# Designing a nanobody against a DUF6673 family protein

The target is a DUF6673 family protein from Abiotrophia defectiva.

Target sequence: MKAIKIKSTTMPINFEDDNGNIVLSFEFSKDDKSIKKLTEVQETMIKEVEAVLKTDKEPETLETAKKALEKAFDSLLGKGAFTKIYALNKSIFICMQYLVAVVDSIIEEITNERETQLMGKYTNLA

Starting nanobody, numbered sequentially along the chain: DVQLVESGGGLVQPGGSLRLSCAASESIIRLYLLAWYRQGPGEQRELVAVINLLGDTVYADSVKGRFTISRDNAKNMVYLLMSNLRPEDTAVYYCNRYFSTPWGQGTQVTVSS

Structure prediction before any mutation:
């Protein structure tokens, strides 16, 4: 009797200090629901960039950006994630940079897995 | 590792137009937030425009209504169309993934006074 092993769909998201020590770690699930959240976060990232680029209404703009970042990080990495990430630097601008880095890492992981599978297929056939 | 190379800069009169190009080495670039930055003489590098994978765009207030960022995914290209140029637009322009390093050499835009 053969059993079908359940595949892991999680990837770690790590924040490191200058020495390479992990100071925060989260997990991102690569299931269909989580990939949909990634798309929604990218739409939100444009609004966050727009808020940073405005030259007036800075207190309202920063609060709006902070709420958008909280929603984005917590949607991707779980409830409370933004609070922990914000505490690293207490800077909305740096947290936007962190959000971009997290999204880019997820995209690279997902894309590399698909390309590796395709290249393996062609290599085995050749 | 995606490489981005800027081109299309030059000397232009006030009120003129210029289109900058950014060539990507790989098609994966279509999945990223892409941006144009600029750095004027003695100034800090500043964000000018951003475009996401869906084609949504955001502009700095100083260029809004005059500059247009666009992308051609089939050619792995990003463009910055600059219209109604002013002397204060004089800068080296850089294309990159939003908040990414390293930076390319950029392309010089000079608007004559």
């Amino acid at each position: 009797m053969k059993a079908i092993k359940i595949k892991s769909t999680t990837m770690p998201i790590n924040f490191e200090d200058d020495n390479g020590n992990i100071v925060l770690s989260f997990e991102f699930s690569k299931d269909d629901k989580s990939i949909k959240k990634l798309t929604e976060v990218q739409e939100t990232m444009i609004k966050e960039v727009e808020a940073v680029l405005k030259t007036d209404k800075e207190p309202e703009t920063l609060e709006t950006a902070k709420k958008a970042l909280e929603k984005a990080f917590d949607s991707l990495l779980g409830k409370g994630a933004f609070t922990k990430i914000y505490a690293l630097n207490k800077s909305i601008f740096i947290c936007m940079q962190y959000l971009v880095a997290v999204v880019d890492s997820i995209i690279e992981e997902i894309t590399n897995e698909r390309e590796t599978q395709l290249m393996g297929k062609y290599t085995n056939l050749a | 590792d995606v490489q981005l190379v800027e081109s299309g800069g030059g000397l232009v009169q006030p009120g003129g137009s210029l289109r900058l190009s950014c060539a990507a080495s790989e098609s994966i670039i279509r999945l990223y937030l892409l941006a144009w930055y600029r750095q004027g003489p003695g100034e800090q590098r500043e964000l000018v425009a951003v475009i996401n994978l869906l084609g949504d765009t955001v502009y700095a207030d100083s260029v809004k209504g005059r500059f247009t960022i666009s992308r051609d995914n089939a050619k792995n290209m990003v463009y910055l169309l600059m219209s109604n140029l002013r002397p204060e637009d004089t800068a080296v322009y850089y294309c990159n993934r939003y908040f990414s390093t390293p930076w390319g050499q950029g392309t010089q835009v000079t608007v004559s006074s």

All structures and binding outcomes here are computed predictions, not experimental measurements.

## The CDR loops and the target's helices

Problem. Is p.Asp56Pro + p.Phe99Ile a good or bad idea for binding?

Solution. A bad idea: predicted binding drops. In the starting binder, Asp56 rests against target Ile46 and Phe99 against target Gln97. The variant has no reliable placement. Proline may constrain CDR2, but neither replacement is tested alone.

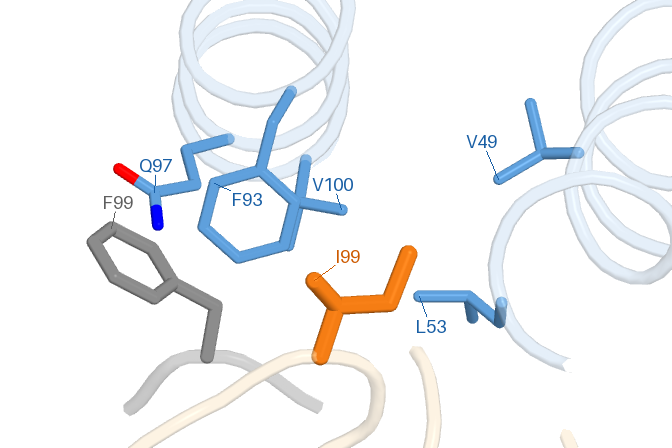
The p.Phe99Ile site near target Phe93, Gln97 and Val100, with the old side chain gray, the new one orange and target residues blue. Dashes in these pictures mark polar contacts in a single prediction; the text follows the consensus of the predictions, so the two can differ.

Problem. What does p.Tyr98Arg + p.Phe99Glu do to binding?

Solution. It impairs predicted binding. The binder's Tyr98 covers target Val49 and Val100, while its Phe99 meets target Gln97. With both rings exchanged for charged groups, the binding position becomes uncertain, plausibly because charges suit this largely nonpolar patch poorly.

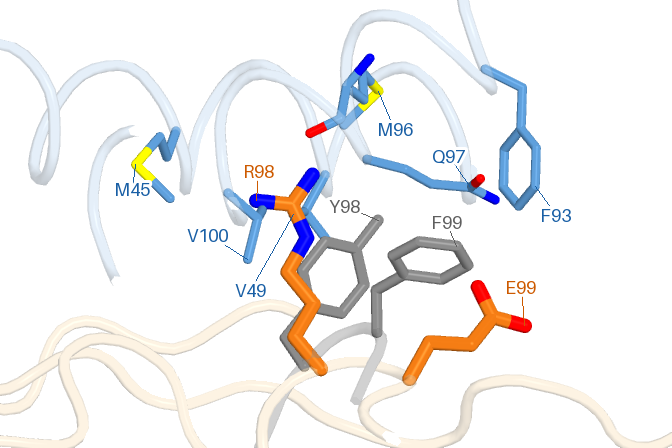
The p.Tyr98Arg + p.Phe99Glu variant laid onto the earlier pose, near target Val49, Gln97 and Val100.

Problem. Would p.Leu33Val + p.Val58Gln count as affinity maturation?

Solution. No, it erodes predicted affinity. Binder Leu33 lies against target Met45 and Ile46, and binder Val58 against target Ile46, Val49 and Glu50. The variant cannot be placed with confidence. Shortening one hydrophobic side chain and making the other polar may both weaken the fit around target Ile46.

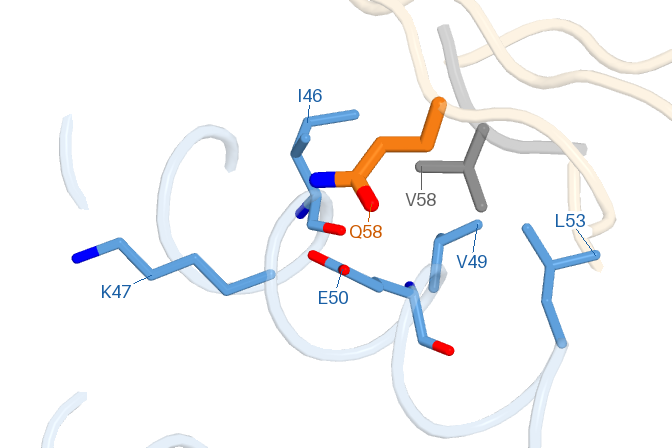
The p.Val58Gln site with target Ile46, Val49 and Glu50.

Problem. Is p.Leu31Asp + p.Asn52Gln a good move?

Solution. No, modelled binding falls. Binder Leu31 originally touches target Ile107, and binder Asn52 touches target Ile46. No dependable complex emerges after the change. A carboxylate is a poor partner for isoleucine, though the longer amide could also be responsible.

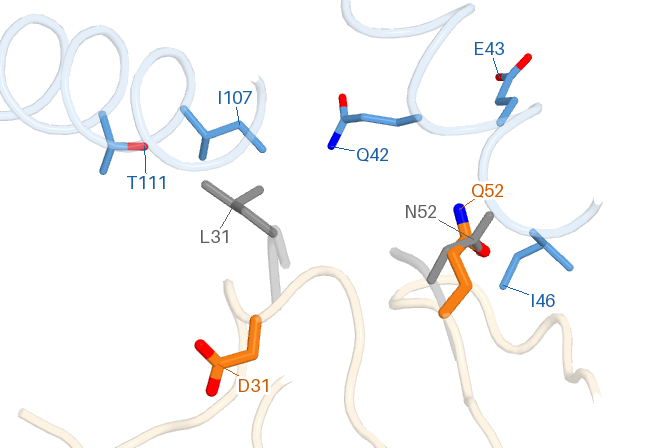
The p.Leu31Asp + p.Asn52Gln sites with target Gln42, Ile46 and Ile107.

## Position 33 in CDR1

Problem. How does p.Leu33His affect binding?

Solution. It weakens predicted binding. Leucine offers a nonpolar surface to target Met45 and Ile46, whereas histidine leaves the docking uncertain. A rigid, polar ring probably fits badly against these greasy side chains.

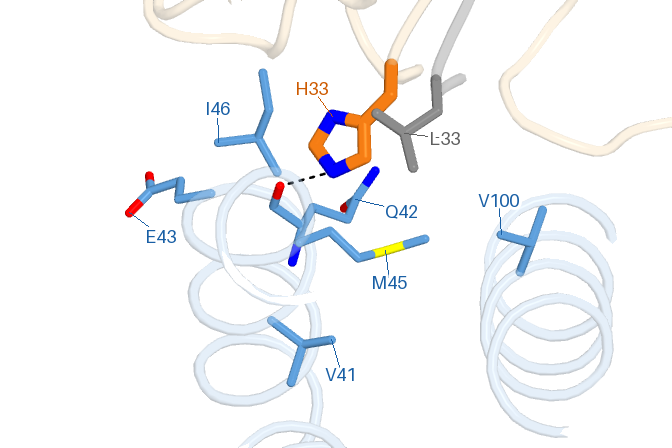
The p.Leu33His site with target Gln42, Met45 and Ile46.

Problem. Is p.Leu33Met an affinity-maturing change?

Solution. Yes, predicted affinity rises, and this becomes the best design so far. Methionine keeps leucine's contacts with target Met45 and Ile46. Elsewhere, binder Asn52 gains a hydrogen bond to the backbone of target Glu43, while binder Val58 loses touch with target Val49. A flexible, unbranched hydrophobic chain may let the surfaces settle together more comfortably.

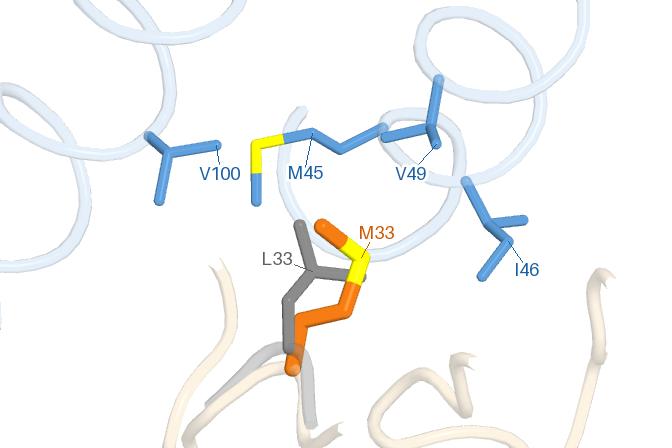
The p.Leu33Met site with target Met45, Ile46 and Val49.

## CDR2 and the loops beside it

Problem. Good idea or bad idea: p.Asn52His + p.Asp56Asn?

Solution. A bad one, with a large fall in predicted binding and no trustworthy pose. Binder Asn52 had been touching target Ile46 and hydrogen bonding to the backbone of target Glu43, while binder Asp56 only grazed those residues. The bulkier histidine is the likelier cause, but the pair cannot be separated.

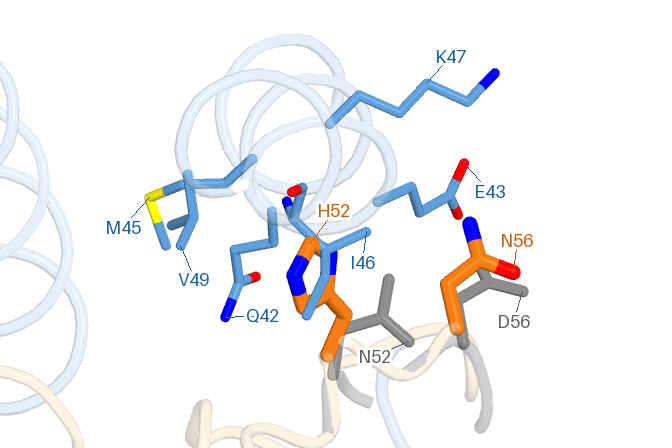
The p.Asn52His + p.Asp56Asn variant laid onto the earlier pose, near target Glu43 and Ile46.

Problem. What effect does p.Tyr32Trp + p.Val58Ser have?

Solution. It lowers predicted affinity. Tyrosine meets target Asp104 and Ile107, whereas tryptophan meets Leu38, Val103 and Ile107. Serine only brushes target Ile46, where valine lay against both Ile46 and Glu50.

The binder shifts. Its Arg30 reaches target Glu108 and Thr111, and its Leu53 reaches target Ile107. However, its Ile28 leaves target Thr111, and its Leu31 loses both target Ile107 and a backbone hydrogen bond to target Gln42. The new contacts apparently do not repay the losses.

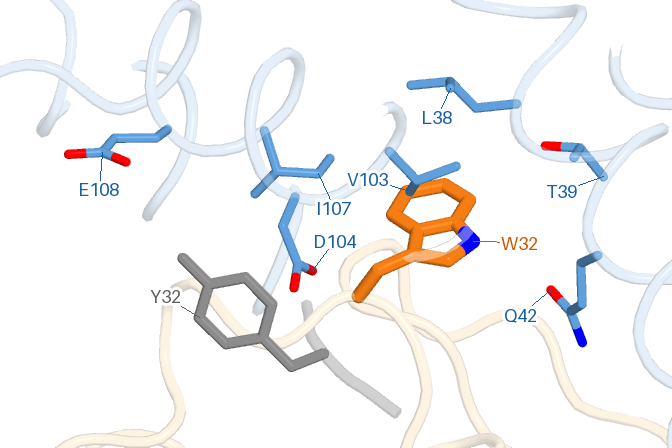
The p.Tyr32Trp site with target Leu38, Val103, Asp104 and Ile107.

Problem. Does p.Leu54Ile + p.Asp56Ser mature affinity?

Solution. Yes, predicted affinity rises sharply, and both replacements are carried forward. Isoleucine keeps leucine's contact with target Glu43 and adds Thr39. Serine hydrogen bonds to that same glutamate, which aspartate only skimmed. The pose adjusts so that binder Met33 and Asn52 lie against target Gln42, and the Asn52 hydrogen bond moves from the backbone of target Glu43 to that of Gln42. Trading a like charge for a hydroxyl beside a glutamate plausibly helps, although the credit belongs to the pair.

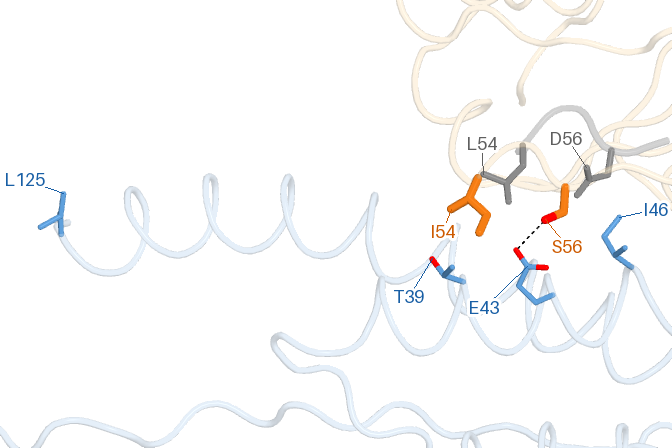
The p.Leu54Ile + p.Asp56Ser sites with target Thr39, Glu43 and Ile46.

Problem. Is p.Leu53Arg good or bad for binding?

Solution. Neither: predicted binding holds about steady, and leucine stays. Arginine preserves the contacts with target Thr39 and Gln42, including the hydrogen bond from the binder's backbone to Gln42. It adds a hydrogen bond to target Thr39, but binder Asn52 loses its own to the backbone of target Gln42. Arginine's long aliphatic stem probably stands in for leucine.

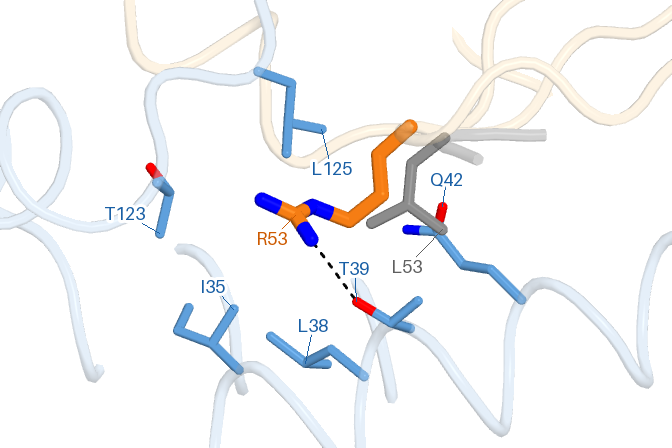
The p.Leu53Arg site with target Thr39 and Gln42.

Problem. What does p.Thr57Ser + p.Phe99Leu do to binding?

Solution. It enhances predicted binding, giving a new best design so far. Binder residue 57 only grazes target Ile46 in either form. At binder position 99, phenylalanine by now touches target Phe93, Gln97 and Val100, and leucine exchanges Phe93 for Met96. The visible change points to a better fit for leucine, but an effect of serine on CDR2 cannot be excluded.

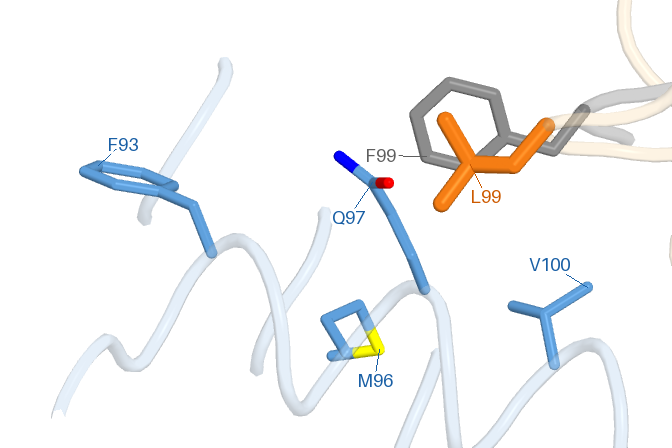
The p.Phe99Leu site with target Phe93, Met96, Gln97 and Val100.

Problem. Would p.Val58Arg be considered affinity-maturing?

Solution. No, it erodes predicted affinity severely. Valine sits against target Ile46, Val49 and Glu50. Arginine keeps Ile46 and forms a salt bridge with Glu50, but gives up Val49. The pose moves, separating binder Ile28 from target Ile107 and binder Leu53 from target Thr39, and breaking the hydrogen bond from binder Asn52 to the backbone of target Gln42. The salt bridge seems a poor trade for a compact hydrophobic fit.

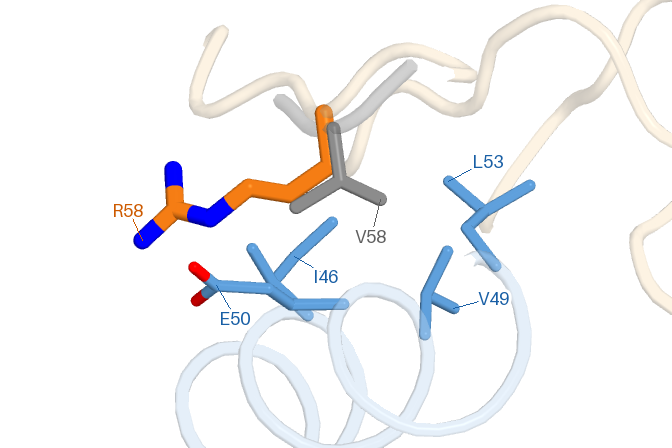
The p.Val58Arg site with target Ile46, Val49 and Glu50.

Problem. Is p.Leu53Ser + p.Leu99Glu a good idea?

Solution. No, computed binding drops. Serine keeps the backbone hydrogen bond to target Gln42 and adds a side-chain one, but lacks leucine's packing against target Thr39 and Gln42. Glutamate retains only target Val100, losing Met96 and Gln97. Both replacements give up nonpolar contact, which may outweigh the added bond.

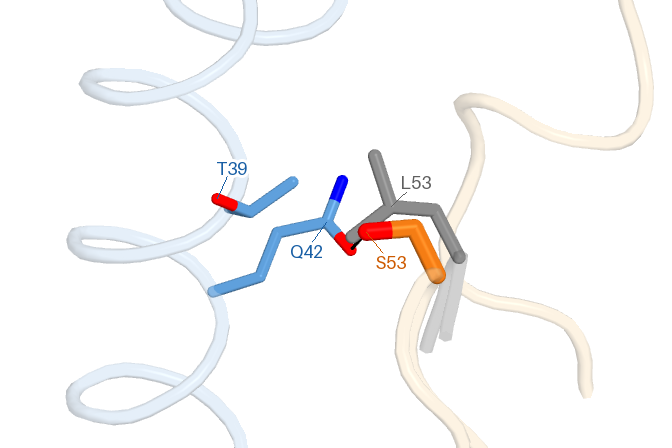
The p.Leu53Ser site with target Thr39 and Gln42.

## The CDR1 and CDR2 surfaces

Problem. How does p.Tyr32Asn + p.Met33Leu change binding?

Solution. It greatly impairs predicted binding. Tyrosine lies against target Asp104 and Ile107 and hydrogen bonds to Glu108. Asparagine instead hydrogen bonds to target Gln42 and touches Val103 and Ile107. Leucine holds only target Met45, where methionine also reaches Gln42 and Ile46.

Binder Leu99 picks up target Phe93, but binder Ile28 loses target Ile107 and Thr111, and the backbone of binder Leu31 no longer bonds to target Gln42. Together, the replacements appear to loosen CDR1.

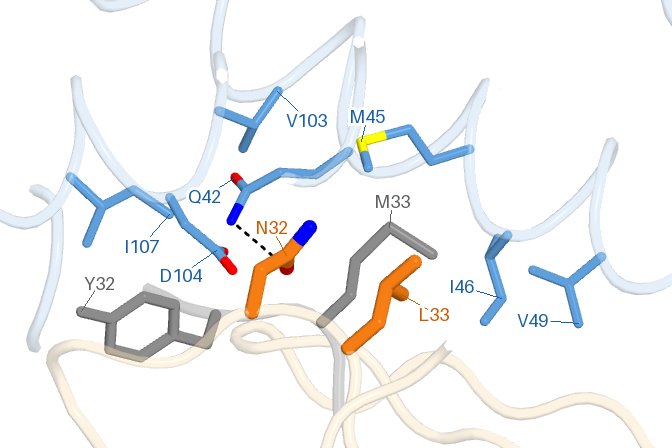
The p.Tyr32Asn + p.Met33Leu sites with target Gln42, Met45, Asp104 and Ile107.

Problem. Is p.Leu31Val + p.Met33Leu an affinity-maturing change?

Solution. No, predicted affinity falls steeply. Valine makes no lasting contact, forfeiting the backbone hydrogen bond to target Gln42 and the packing against target Ile107. Leucine at binder position 33 again holds only target Met45. Binder Arg30 gains target Thr111 and binder Tyr32 gains target Gln42, but binder Ile28 loses target Ile107 and Thr111, and binder Leu53 loses target Thr39. Hydrophobicity alone seems insufficient here, since reach and shape also matter.

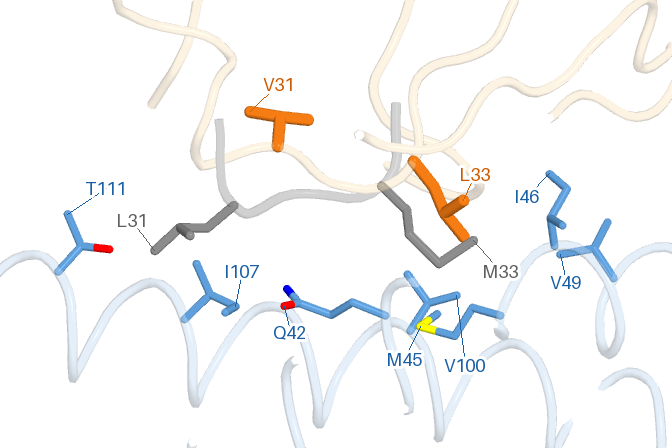
The p.Leu31Val + p.Met33Leu sites with target Gln42, Met45, Ile46 and Ile107.

Problem. Is p.Tyr59Lys a good or bad idea?

Solution. Neither, really: predicted binding is about the same, and tyrosine is kept. Both side chains merely skim the target's Leu53, and binder Asp61 gains a contact with target Lys54. This position probably lies too near the rim to matter much.

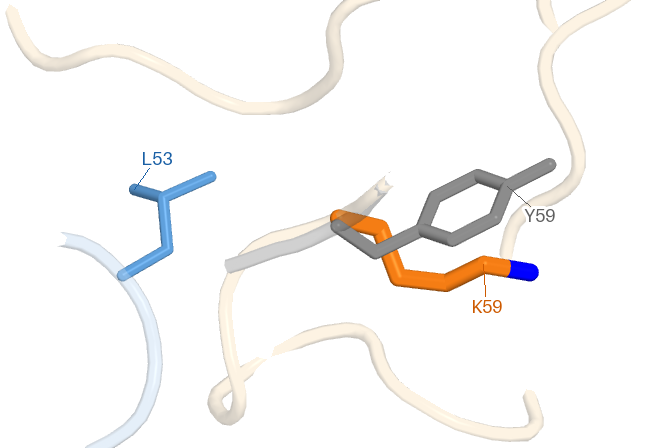
The p.Tyr59Lys site with target Leu53.

Problem. What does p.Met33Ile + p.Ile54Ser do to binding?

Solution. It weakens predicted binding considerably. Isoleucine at binder position 33 keeps target Gln42 and Met45 but misses Ile46. Serine hydrogen bonds to target Glu43, giving up the earlier packing against Thr39 and Glu43. Binder Asn52 loses its hold on target Gln42, and binder Leu53 leaves target Thr39. The new polar bond apparently cannot make up for this loosening.

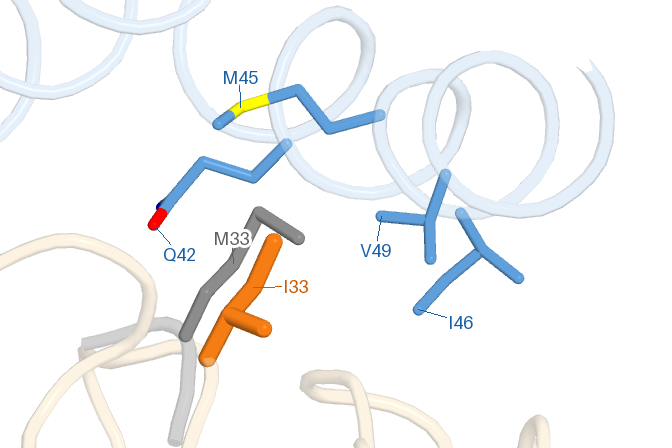
The p.Met33Ile site with target Gln42, Met45 and Ile46.

Problem. Would p.Leu53Glu + p.Arg97Asn mature affinity?

Solution. No, predicted affinity drops sharply, and the binder has no reliable placement. Its Leu53 had been resting against target Thr39 and Gln42, while its Arg97 formed salt bridges with target Asp104 and Glu108. Removing a positive charge and adding a negative one likely suits this acidic surface poorly.

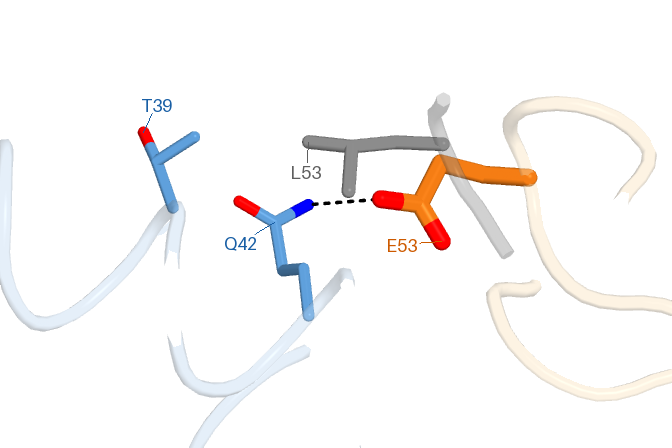
The p.Leu53Glu site with target Thr39 and Gln42.

Problem. Is p.Leu53Glu + p.Ser57Gly a good move for binding?

Solution. No, predicted binding falls a long way. Glutamate touches and hydrogen bonds to target Gln42, but lacks leucine's contact with target Thr39 and its backbone bond to Gln42. Glycine loses serine's faint contact with target Ile46. Binder Asn52 gains target Ile46 but no longer bonds to the backbone of target Gln42. Binder Met33 also leaves Gln42, and binder Ile28 leaves target Ile107.

Binder Arg97 is intact here, so both variants with Glu53 cast suspicion on the glutamate. Still, glycine could unsettle CDR2 by making it more flexible.

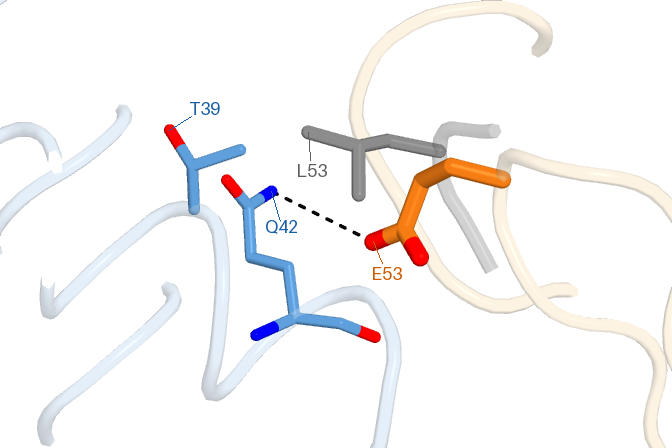
The p.Leu53Glu site in this variant, with target Thr39 and Gln42.

## The whole interface

The best design overall carries p.Leu33Met + p.Leu54Ile + p.Asp56Ser + p.Thr57Ser + p.Phe99Leu. It is predicted to bind far better than the starting nanobody, with a confidently modelled interface.

Final sequence: DVQLVESGGGLVQPGGSLRLSCAASESIIRLYMLAWYRQGPGEQRELVAVINLIGSSVYADSVKGRFTISRDNAKNMVYLLMSNLRPEDTAVYYCNRYLSTPWGQGTQVTVSS

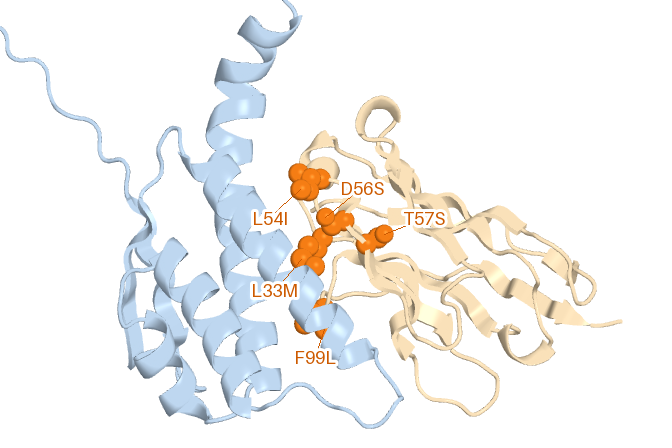
The whole final complex, with the target pale blue, the binder pale orange and the side chains that differ from the start as orange spheres.

The predictions favor nonpolar cover for target Met45, Ile46 and Val49, supplied by flexible Met33 and compact Val50 and Val58 on the binder. Binder Tyr98 and Leu99 extend this cover toward target Met96 and Val100, while binder Ile28, Leu31 and Tyr32 gather around target Ile107.

The favored polar contacts are specific. Target Gln42 hydrogen bonds with binder Asn52 and the backbones of binder Leu31 and Leu53. Target Glu43 pairs with the small hydroxyl of binder Ser56, next to hydrophobic Ile54. Target Asp104 and Glu108 meet the positive charge of binder Arg97. Binder position 53 accepts leucine or arginine, both able to reach target Thr39, and position 59 tolerates lysine.

The predictions disfavor histidine or leucine in place of methionine at binder position 33, and arginine at 58. Less certainly, because the evidence comes from paired replacements, they disfavor acidic side chains at 31, 53 and 99, larger ones at 52, and the loss of Tyr32, Arg97 or Tyr98. Above all, they argue against gaining a hydrogen bond or salt bridge at the cost of close hydrophobic packing.